The target was a PadR family transcriptional regulator from Lachnospiraceae.

Target sequence: MQEERDGESVNRLGFLVLSVLLANNADNRMAAMSLKEIMQTEDLDVKENTLFKKLRDYENQGYVKKGMKDGKANTFYITDDGKEFLEQNKK

Starting nanobody, numbered sequentially along the chain: QLQLVESGGGLVQAGGSMRLSCAASGSISNSVMGWHRQAPGKQRELVAAIRGGSTIYDDSVKGRFTISRDNTKNTVYLQMNSLKVEDTAVYYCARYEHGTYGPRFYWGQGTQVTVSS

Structure prediction before any mutation:
């Protein structure tokens, strides 16, 4: 009753995060969302640090980029590659 | 609905300066505000944006343009110095909204800036 993980680390949190960014048109530096805004938009049922690590993973993969700061807080927006990734993996 | 009205555009010689204003019909203190421009035959492009105390600029205007806001007047400004002919465009004020309902962007009607050599 254990599901095997394939080599690619695509999970529910990753899909939810990209979906929140896309649904809110957070696809440029001006429209980027902070961790707080993402968590307030959707109950992800994870701690803030877990969300941050997922966003950093996606930044490294080119699916998100940092936008303009919200005070001292980083913000993130979905890239065209991220949109394509989401479309190819939606259920 | 929220309205954005630009003013301050006109004709200016290269090397000159100009200040654009954008008056909003409601509070902008918690908004992301920006200036975009559209030159003839080109797509609208981001020039500058302000969010709280943070600002960003297109590389082509860094060091020459300054965005600022006065939340008590619900007004955003674009100070443009060392103007070049290639800065000629219609300049639009923009506001982003984050939320489930309504438009994500609110745009003004634009103000023409023409830089002559």
């Amino acid at each position: 009753m254990q599901e095997e993980r394939d080599g690619e680390s695509v999970n529910r949190l990753g899909f939810l995060v990209l979906s929140v960014l896309l649904a809110n048109n957070a696809d440029n530096r001006m429209a980027a969302m902070s961790l707080k805004e993402i968590m307030q938009t959707e109950d992800l049922d994870v701690k803030e640090n877990t969300l941050f690590k997922k966003l950093r993973d996606y930044e490294n993969q080119g699916y998100v980029k940092k936008g303009m700061k919200d005070g001292k807080a980083n913000t993130f927006y979905i890239t065209d590659d991220g949109k394509e990734f989401l479309e190819q993996n939606k259920k | 609905q929220l309205q954005l009205v630009e003013s301050g555009g006109g004709l200016v010689q290269a090397g000159g300066s100009m200040r654009l204003s954008c008056a909003a019909s409601g509070s902008i203190s918690n908004s992301v505000m920006g200036w975009h421009r559209q030159a003839p035959g080109k797509q609208r492009e981001l020039v500058a944006a302000i969010r709280g105390g943070s600002t960003i600029y297109d590389d082509s205007v860094k060091g020459r343009f300054t965005i600022s806001r006065d939340n008590t007047k619900n007004t955003v400004y674009l100070q443009m110095n060392s103007l070049k002919v290639e800065d000629t465009a219609v300049y639009y004020c923009a506001r982003y909204e984050h939320g489930t309902y309504g438009p994500r962007f609110y745009w003004g009607q634009g103000t023409q800036v023409t830089v002559s050599s």

Every structure, and every verdict on whether binding rose, fell or held steady, was computed rather than measured.

## Variant 1: G34A and G99E

We began with two replacements in the binder, G34A in CDR1 and G99E in CDR3. They were predicted to be neutral, so the starting design remained the incumbent, our best so far. Before and after, position 34 only grazed the target's Met30. Position 99 brushed the target's Asn24, and as glutamate Asn25 too. The binder's His98 gained a hydrogen bond to the backbone of target Ala31, with no evident payoff.

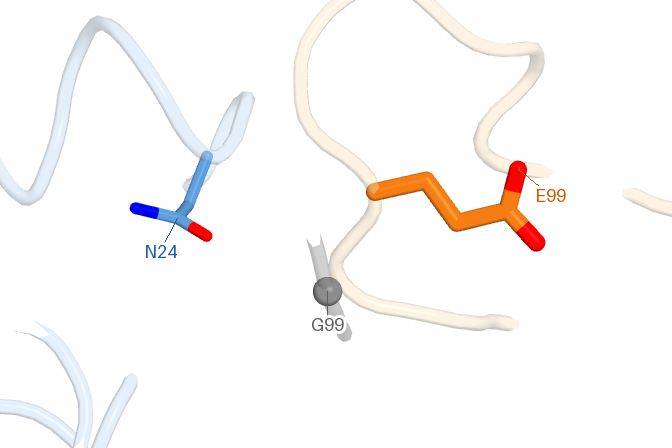
G99E beside the target's Asn24, with the old residue in gray, the new in orange and the target in blue. Here and below, any dashes link polar atoms that lie close in one sampled model; the description keeps to bonds found in a majority of the models.

## Variant 2: R51T and I56E

Next came R51T and I56E, both in CDR2, and this variant scored below the incumbent. Arg51 had formed salt bridges with the target's Glu37 and Asp70, hydrogen-bonded to its Ala32 backbone and rested against Met68 and Asp70. Ile56 had lain against the target's Arg29 and Met68. The variant could not be placed reliably, so we could only infer that losing the charge pairing, the nonpolar packing or both was costly.

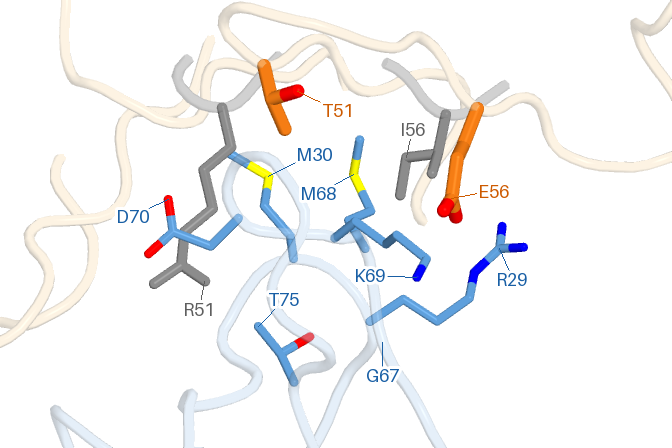
R51T and I56E, with target residues including Arg29, Met68 and Asp70.

## Variant 3: Y57H and R104I

Combining Y57H in CDR2 with R104I in CDR3 left the prediction about level, and the incumbent stayed. Tyr57 had skimmed the target's Arg29, and Arg104 had leaned on its Asn24. Neither new residue held a lasting contact, and the binder's Tyr96 lost its packing against target Ala31. Apparently these contacts contributed little here.

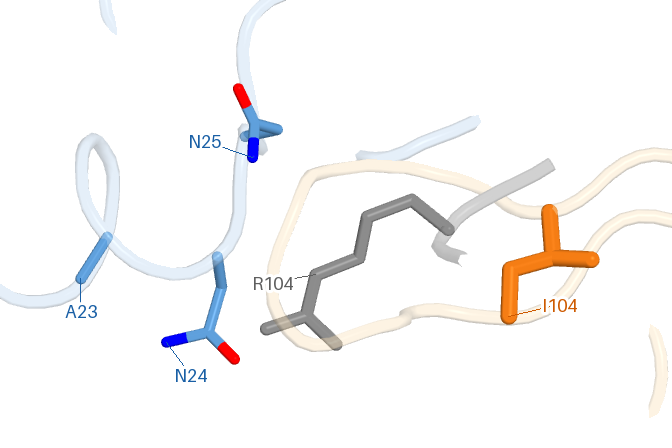
R104I near the target's Ala23, Asn24 and Asn25.

## Variant 4: V32I and R104Q

V32I in CDR1, together with R104Q in CDR3, was predicted to be neutral and was not kept. Isoleucine, one carbon larger, sat against the target's Met30 as valine had. Gln104 gave up the contact with target Asn24, a second sign that the binder's Arg104 was dispensable.

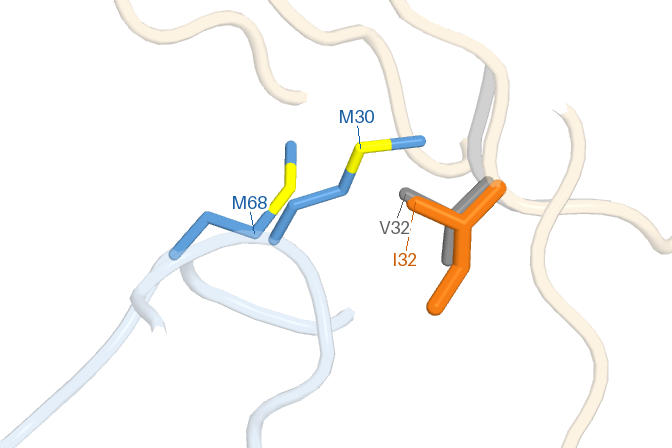
V32I with the target's Met30 and Met68.

## Variant 5: G34Y and I56L

What about G34Y in CDR1 with I56L in CDR2? The pair came out behind in the prediction, and no trustworthy arrangement of the complex emerged. Gly34 had been just within reach of the target's Met30, so a tyrosine ring may have found too little room. But leucine branches differently from isoleucine, and it might also have disturbed the fit against target Arg29 and Met68.

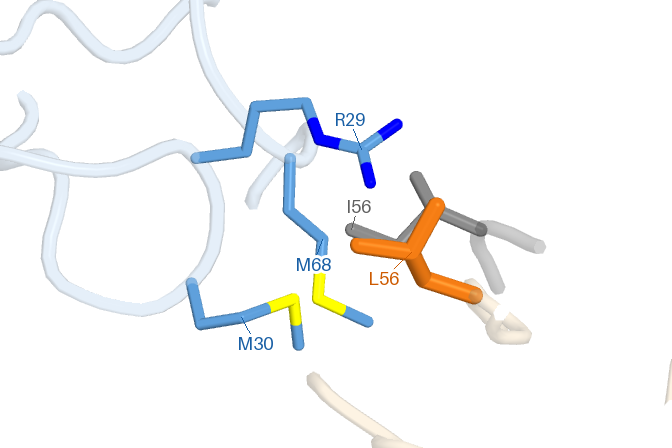
I56L with the target's Arg29, Met30 and Met68.

## Variant 6: G34F and S54G

G34F in CDR1 and S54G in CDR2 were together predicted to be deleterious, and the binding geometry was left uncertain. Ser54 had touched the target's Lys69 and hydrogen-bonded to its backbone, so removing the serine side chain may have mattered. Still, both variants with a ring at binder position 34 had fallen behind, whereas alanine had been tolerated, which suggested a size limit.

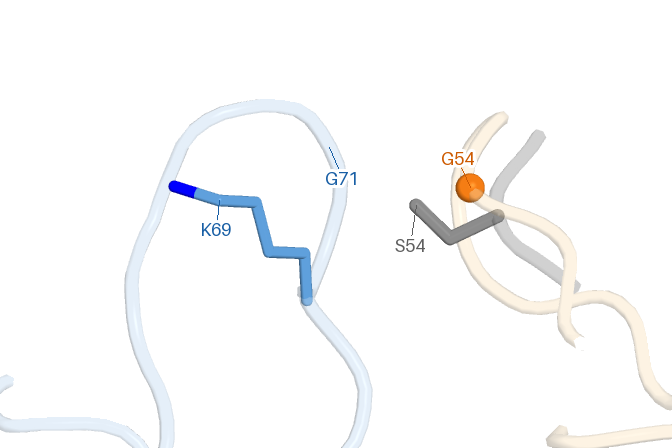
S54G beside the target's Lys69 and Gly71.

## Variant 7: S54T

On its own, S54T in CDR2 scored about even with the incumbent and was set aside. Threonine keeps the hydroxyl and adds a methyl group. It traded serine's contacts with the target's Lys69 for packing against Met68, while the binder's Tyr96 gained a hydrogen bond to the backbone of target Ala31. Gains and losses plausibly cancelled.

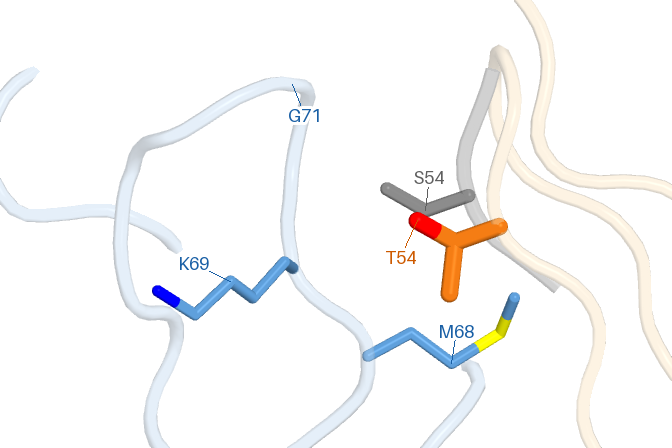
S54T with the target's Met68, Lys69 and Gly71.

## Variant 8: A49I

The single replacement A49I, in CDR2, was predicted to destabilize the complex. Alanine's methyl group had nestled against the target's Met30 and Met68, and with isoleucine the binder had no dependable placement. A larger hydrophobic side chain helps only where there is space to fill, and here there probably was too little.

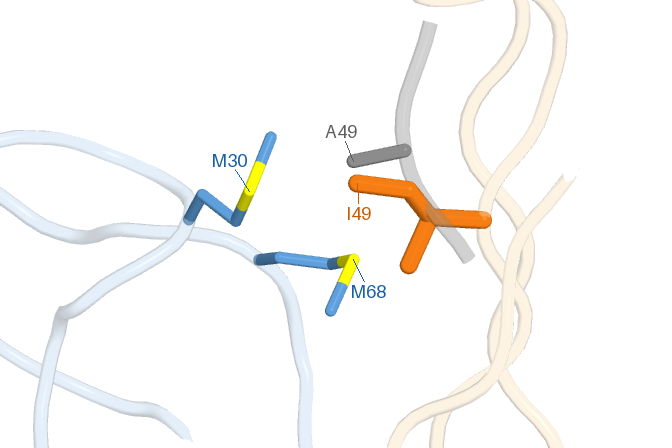
A49I with the target's Met30 and Met68.

## Variant 9: R51V and R104Y

With R51V in CDR2 and R104Y in CDR3, the design scored below the incumbent. Its position on the target was too uncertain for us to read new contacts. Valine, however, could not reproduce arginine's salt bridges to target Glu37 and Asp70. Since position 104 had already tolerated two replacements, suspicion fell mainly on R51V, although the tyrosine could not be cleared.

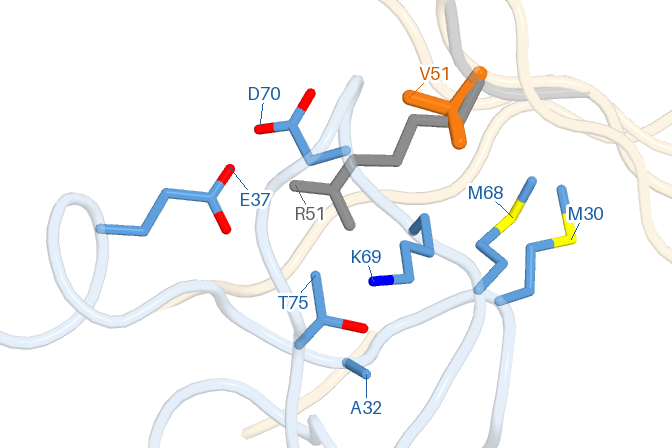
R51V, with the variant laid onto the earlier pose, near the target's Ala32, Glu37, Met68 and Asp70.

## Variant 10: G53T and P103G

G53T in CDR2 and P103G in CDR3 came out ahead in the prediction, making this variant the incumbent. Position 53 had no stable contact before or after. Pro103 had none either, but Gly103 hydrogen-bonded through its backbone to the target's Asn24 and Asn25. Proline restricts the backbone and lacks an amide hydrogen, so glycine may have let the loop meet these polar partners. Neither replacement was tested alone.

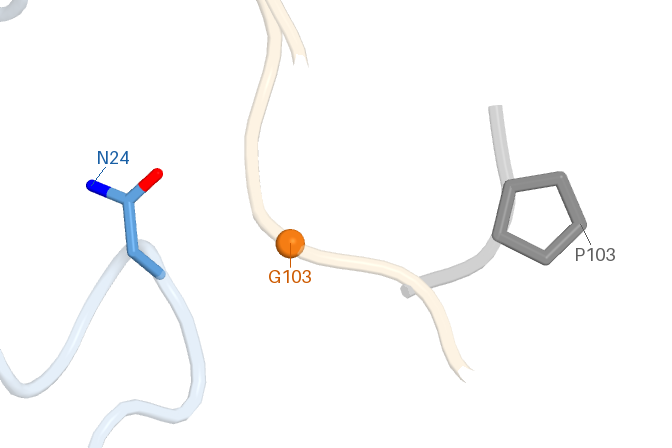
P103G near the target's Asn24, with the old binder laid onto the new pose.

## Variant 11: I56Y and H98R

On that background, I56Y in CDR2 and H98R in CDR3 were jointly predicted to be beneficial, and both were carried forward. Tyr56 kept the packing against target Arg29 and Met68, offering a broader surface. Arg98 retained histidine's contact with target Met33, reached Asn24 and formed a salt bridge with Glu37, as suits a longer, reliably positive side chain.

Elsewhere, the binder's framework residue Leu46 settled against target Arg29 and Met30, and its Ala94 against Met30. The gain could have come from either replacement or both.

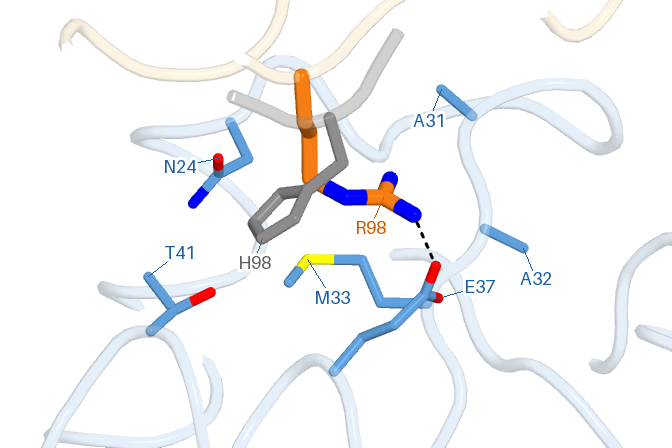
H98R among target residues including Asn24, Met33 and Glu37.

## Variant 12: G103R

G103R revisited CDR3 and made no clear difference to predicted binding, so glycine stayed. Arginine lay against the target's Asn24 in place of the backbone hydrogen bonds. The binder's Arg51, Ser54 and Tyr96 also lost hydrogen bonds to the target's backbone, while Tyr96 gained packing against target Met30. The contacts did not readily explain why those losses cost so little.

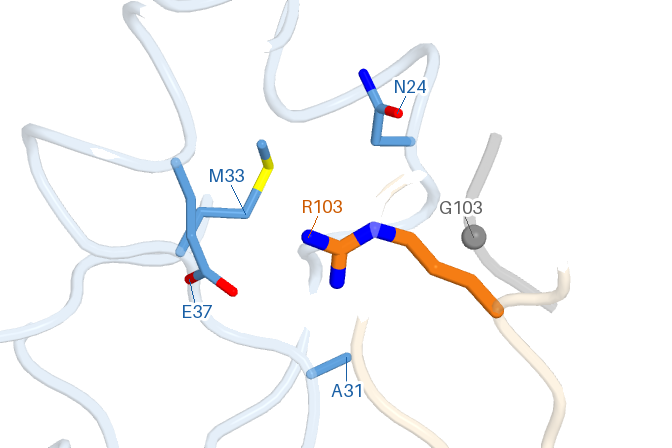
G103R with the target's Asn24, Ala31, Met33 and Glu37.

## Variant 13: R51Y

Back in CDR2, R51Y was predicted to be neutral, leaving the incumbent in place. Tyrosine gave up the salt bridges, but it still lay against target Met68 and Asp70, and it hydrogen-bonded to Asp70. Among other shifts, the binder's Arg98 took over the hydrogen bond to the target's Ala32 backbone and packed against Glu37. A positive charge at position 51 thus seemed optional here, perhaps because Arg98 was already paired with Glu37.

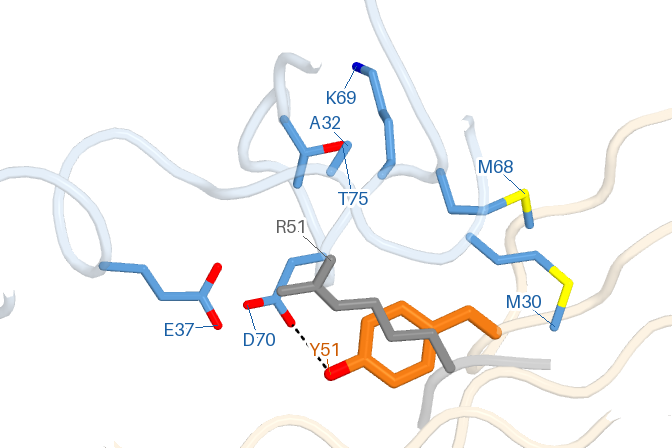
R51Y among target residues including Ala32, Glu37, Met68 and Asp70.

## Variant 14: Y56H and F105Y

Y56H in CDR2 arrived with F105Y in CDR3, and the variant came out behind in the prediction. His56 still met the target's Arg29 and Met68. Phe105 had packed against target Asn28, Met30 and Ala31; tyrosine kept the latter two and added hydrogen bonds to Asp27, Asn28 and the Asn25 backbone. Extra hydrogen bonds were therefore no guarantee. Burying the hydroxyl may have cost more than it returned, or the smaller ring at 56 may have packed less well.

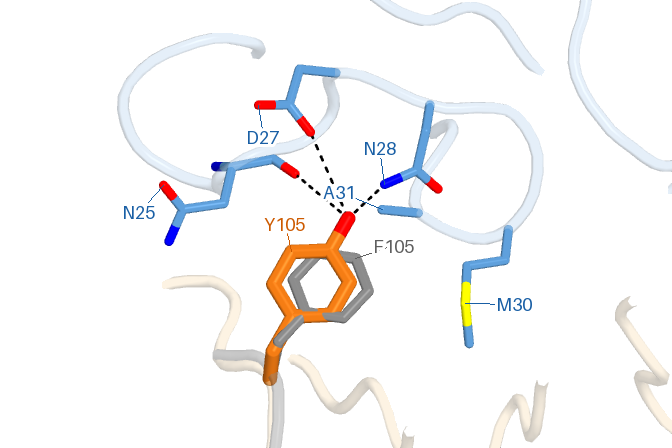
F105Y with the target's Asn25, Asp27, Asn28, Met30 and Ala31.

## Variant 15: F105M

F105M, alone in CDR3, scored above the incumbent and took its place. Of phenylalanine's target partners, methionine kept only Met30. The binder's Ala49 also lost touch with that residue, and its Ser54 let go of target Lys69. The improvement belonged to this replacement, yet the contacts did not account for it. Perhaps a flexible, nonpolar chain fitted against Met30 more comfortably than a rigid ring.

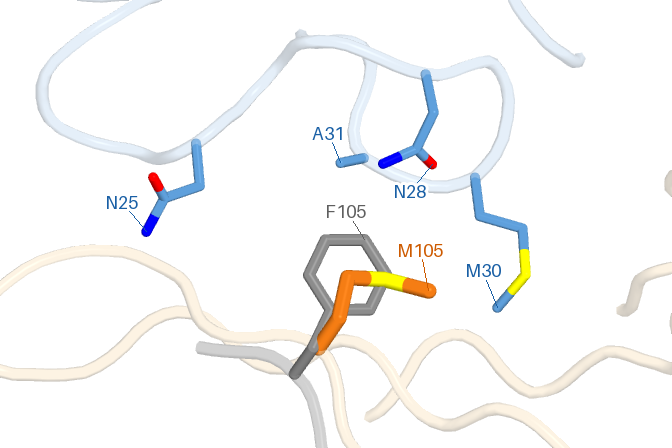
F105M with the target's Asn25, Asn28, Met30 and Ala31.

## Variant 16: R51N and Y56E

Two CDR2 replacements, R51N and Y56E, were predicted to destabilize the complex severely. Asn51 kept only the contact with target Met68, losing Ala32, Glu37 and Asp70. Glu56 still touched Met68, and it gained a salt bridge to target Arg29 and a hydrogen bond to the Lys69 backbone. Meanwhile, the binder's Ser54 lost its bond to target Gly71, and Tyr96 and Arg98 lost contacts with target Asn24. The new charge pair seemed poor compensation for giving up two large side chains.

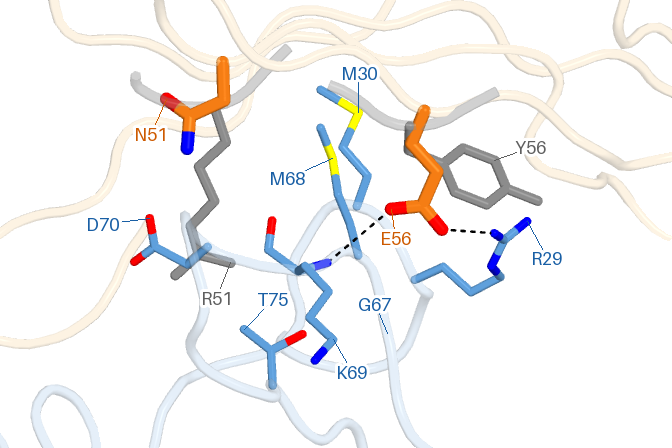
R51N and Y56E, with target residues including Arg29, Met68, Lys69 and Asp70.

## Variant 17: G52S and Y56H

Also in CDR2, the pairing of G52S with Y56H scored far below the incumbent. Ser52 brushed the target's Asp70 and Gly71, where glycine had made no regular contact. His56 kept its packing against target Arg29 and Met68 and added a hydrogen bond to Arg29. Nothing in those contacts explained so large a drop. The loop may have needed glycine's flexibility, although His56 had now appeared in two losing variants.

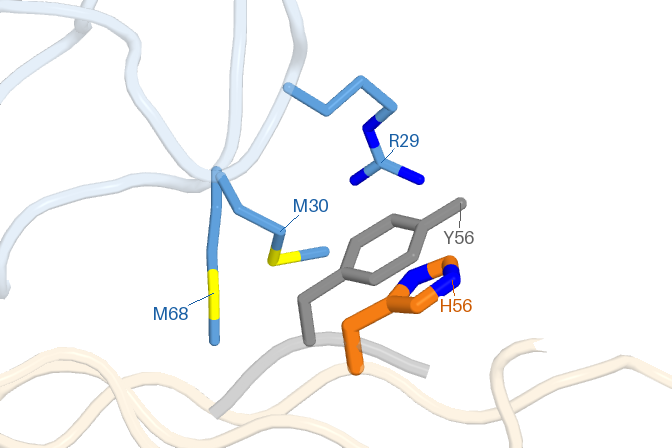
Y56H with the target's Arg29, Met30 and Met68.

## Variant 18: S54T and R95K

S54T in CDR2, this time with R95K in CDR3, was predicted to be deleterious. Position 54 exchanged a hydrogen bond to the target's Gly71 backbone for packing against Lys69, while position 95 only grazed target Met30 either way. The binder's His36 gained contact with Met30, but its Arg51 lost the salt bridge to target Glu37. An indirect effect of Lys95 was plausible, though threonine had been neutral only in an earlier background.

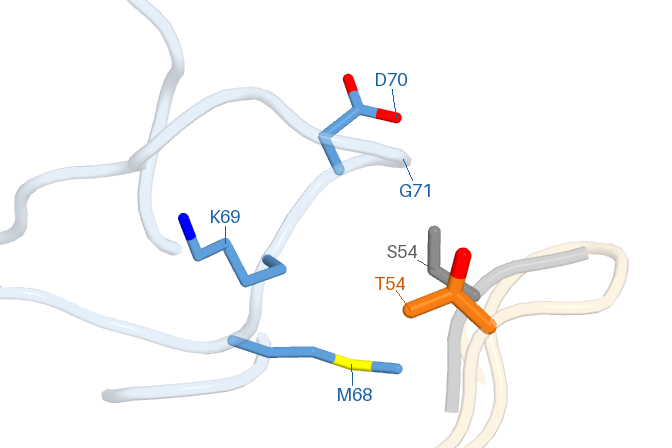
S54T with the target's Met68, Lys69, Asp70 and Gly71.

## What the predictions favored

The best design overall was variant 15, carrying G53T, I56Y, H98R, P103G and F105M. It came out far ahead of the start in the prediction, with an interface modelled at moderate confidence.

Final sequence: QLQLVESGGGLVQAGGSMRLSCAASGSISNSVMGWHRQAPGKQRELVAAIRGTSTYYDDSVKGRFTISRDNTKNTVYLQMNSLKVEDTAVYYCARYERGTYGGRMYWGQGTQVTVSS

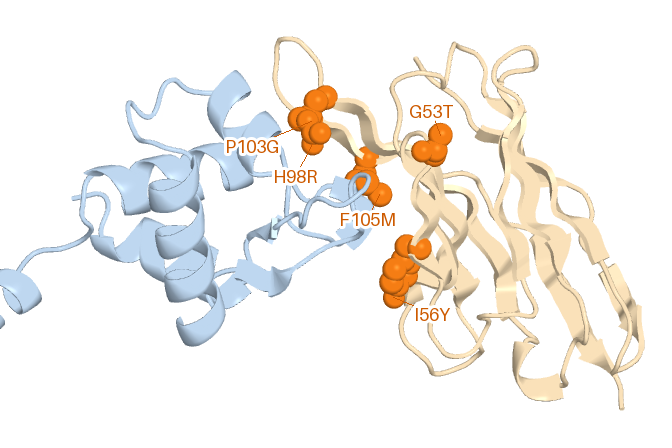
The whole final complex, with the target in pale blue, the binder in pale orange and side chains that differ from the start as orange spheres.

So what did this target want? The predictions favored nonpolar cover for its Met30 and Met68. The binder's Val32, Leu46, Ala94 and Met105 gathered around the first, while a small Ala49 and a broad Tyr56 met the second, with Tyr56 also lying against target Arg29.

They also favored long, positive side chains at binder positions 51 and 98, facing the target's acidic Glu37 and Asp70, although tyrosine served at 51 with Arg98 present. Hydrogen bonds completed the interface, from the binder's Ser54, Tyr96 and Gly103 to the target's Gly71, Asn24 and Asn25, respectively. Position 103 accepted arginine as well as glycine.

The clearest thing to avoid was extra bulk at binder position 49. On the weaker evidence of paired replacements, the predictions also disfavored rings at 34, short side chains at 51, serine at 52, and histidine or glutamate at 56. Several losing variants had gained polar contacts, so a new hydrogen bond or salt bridge seemed worthwhile only if the surrounding fit survived.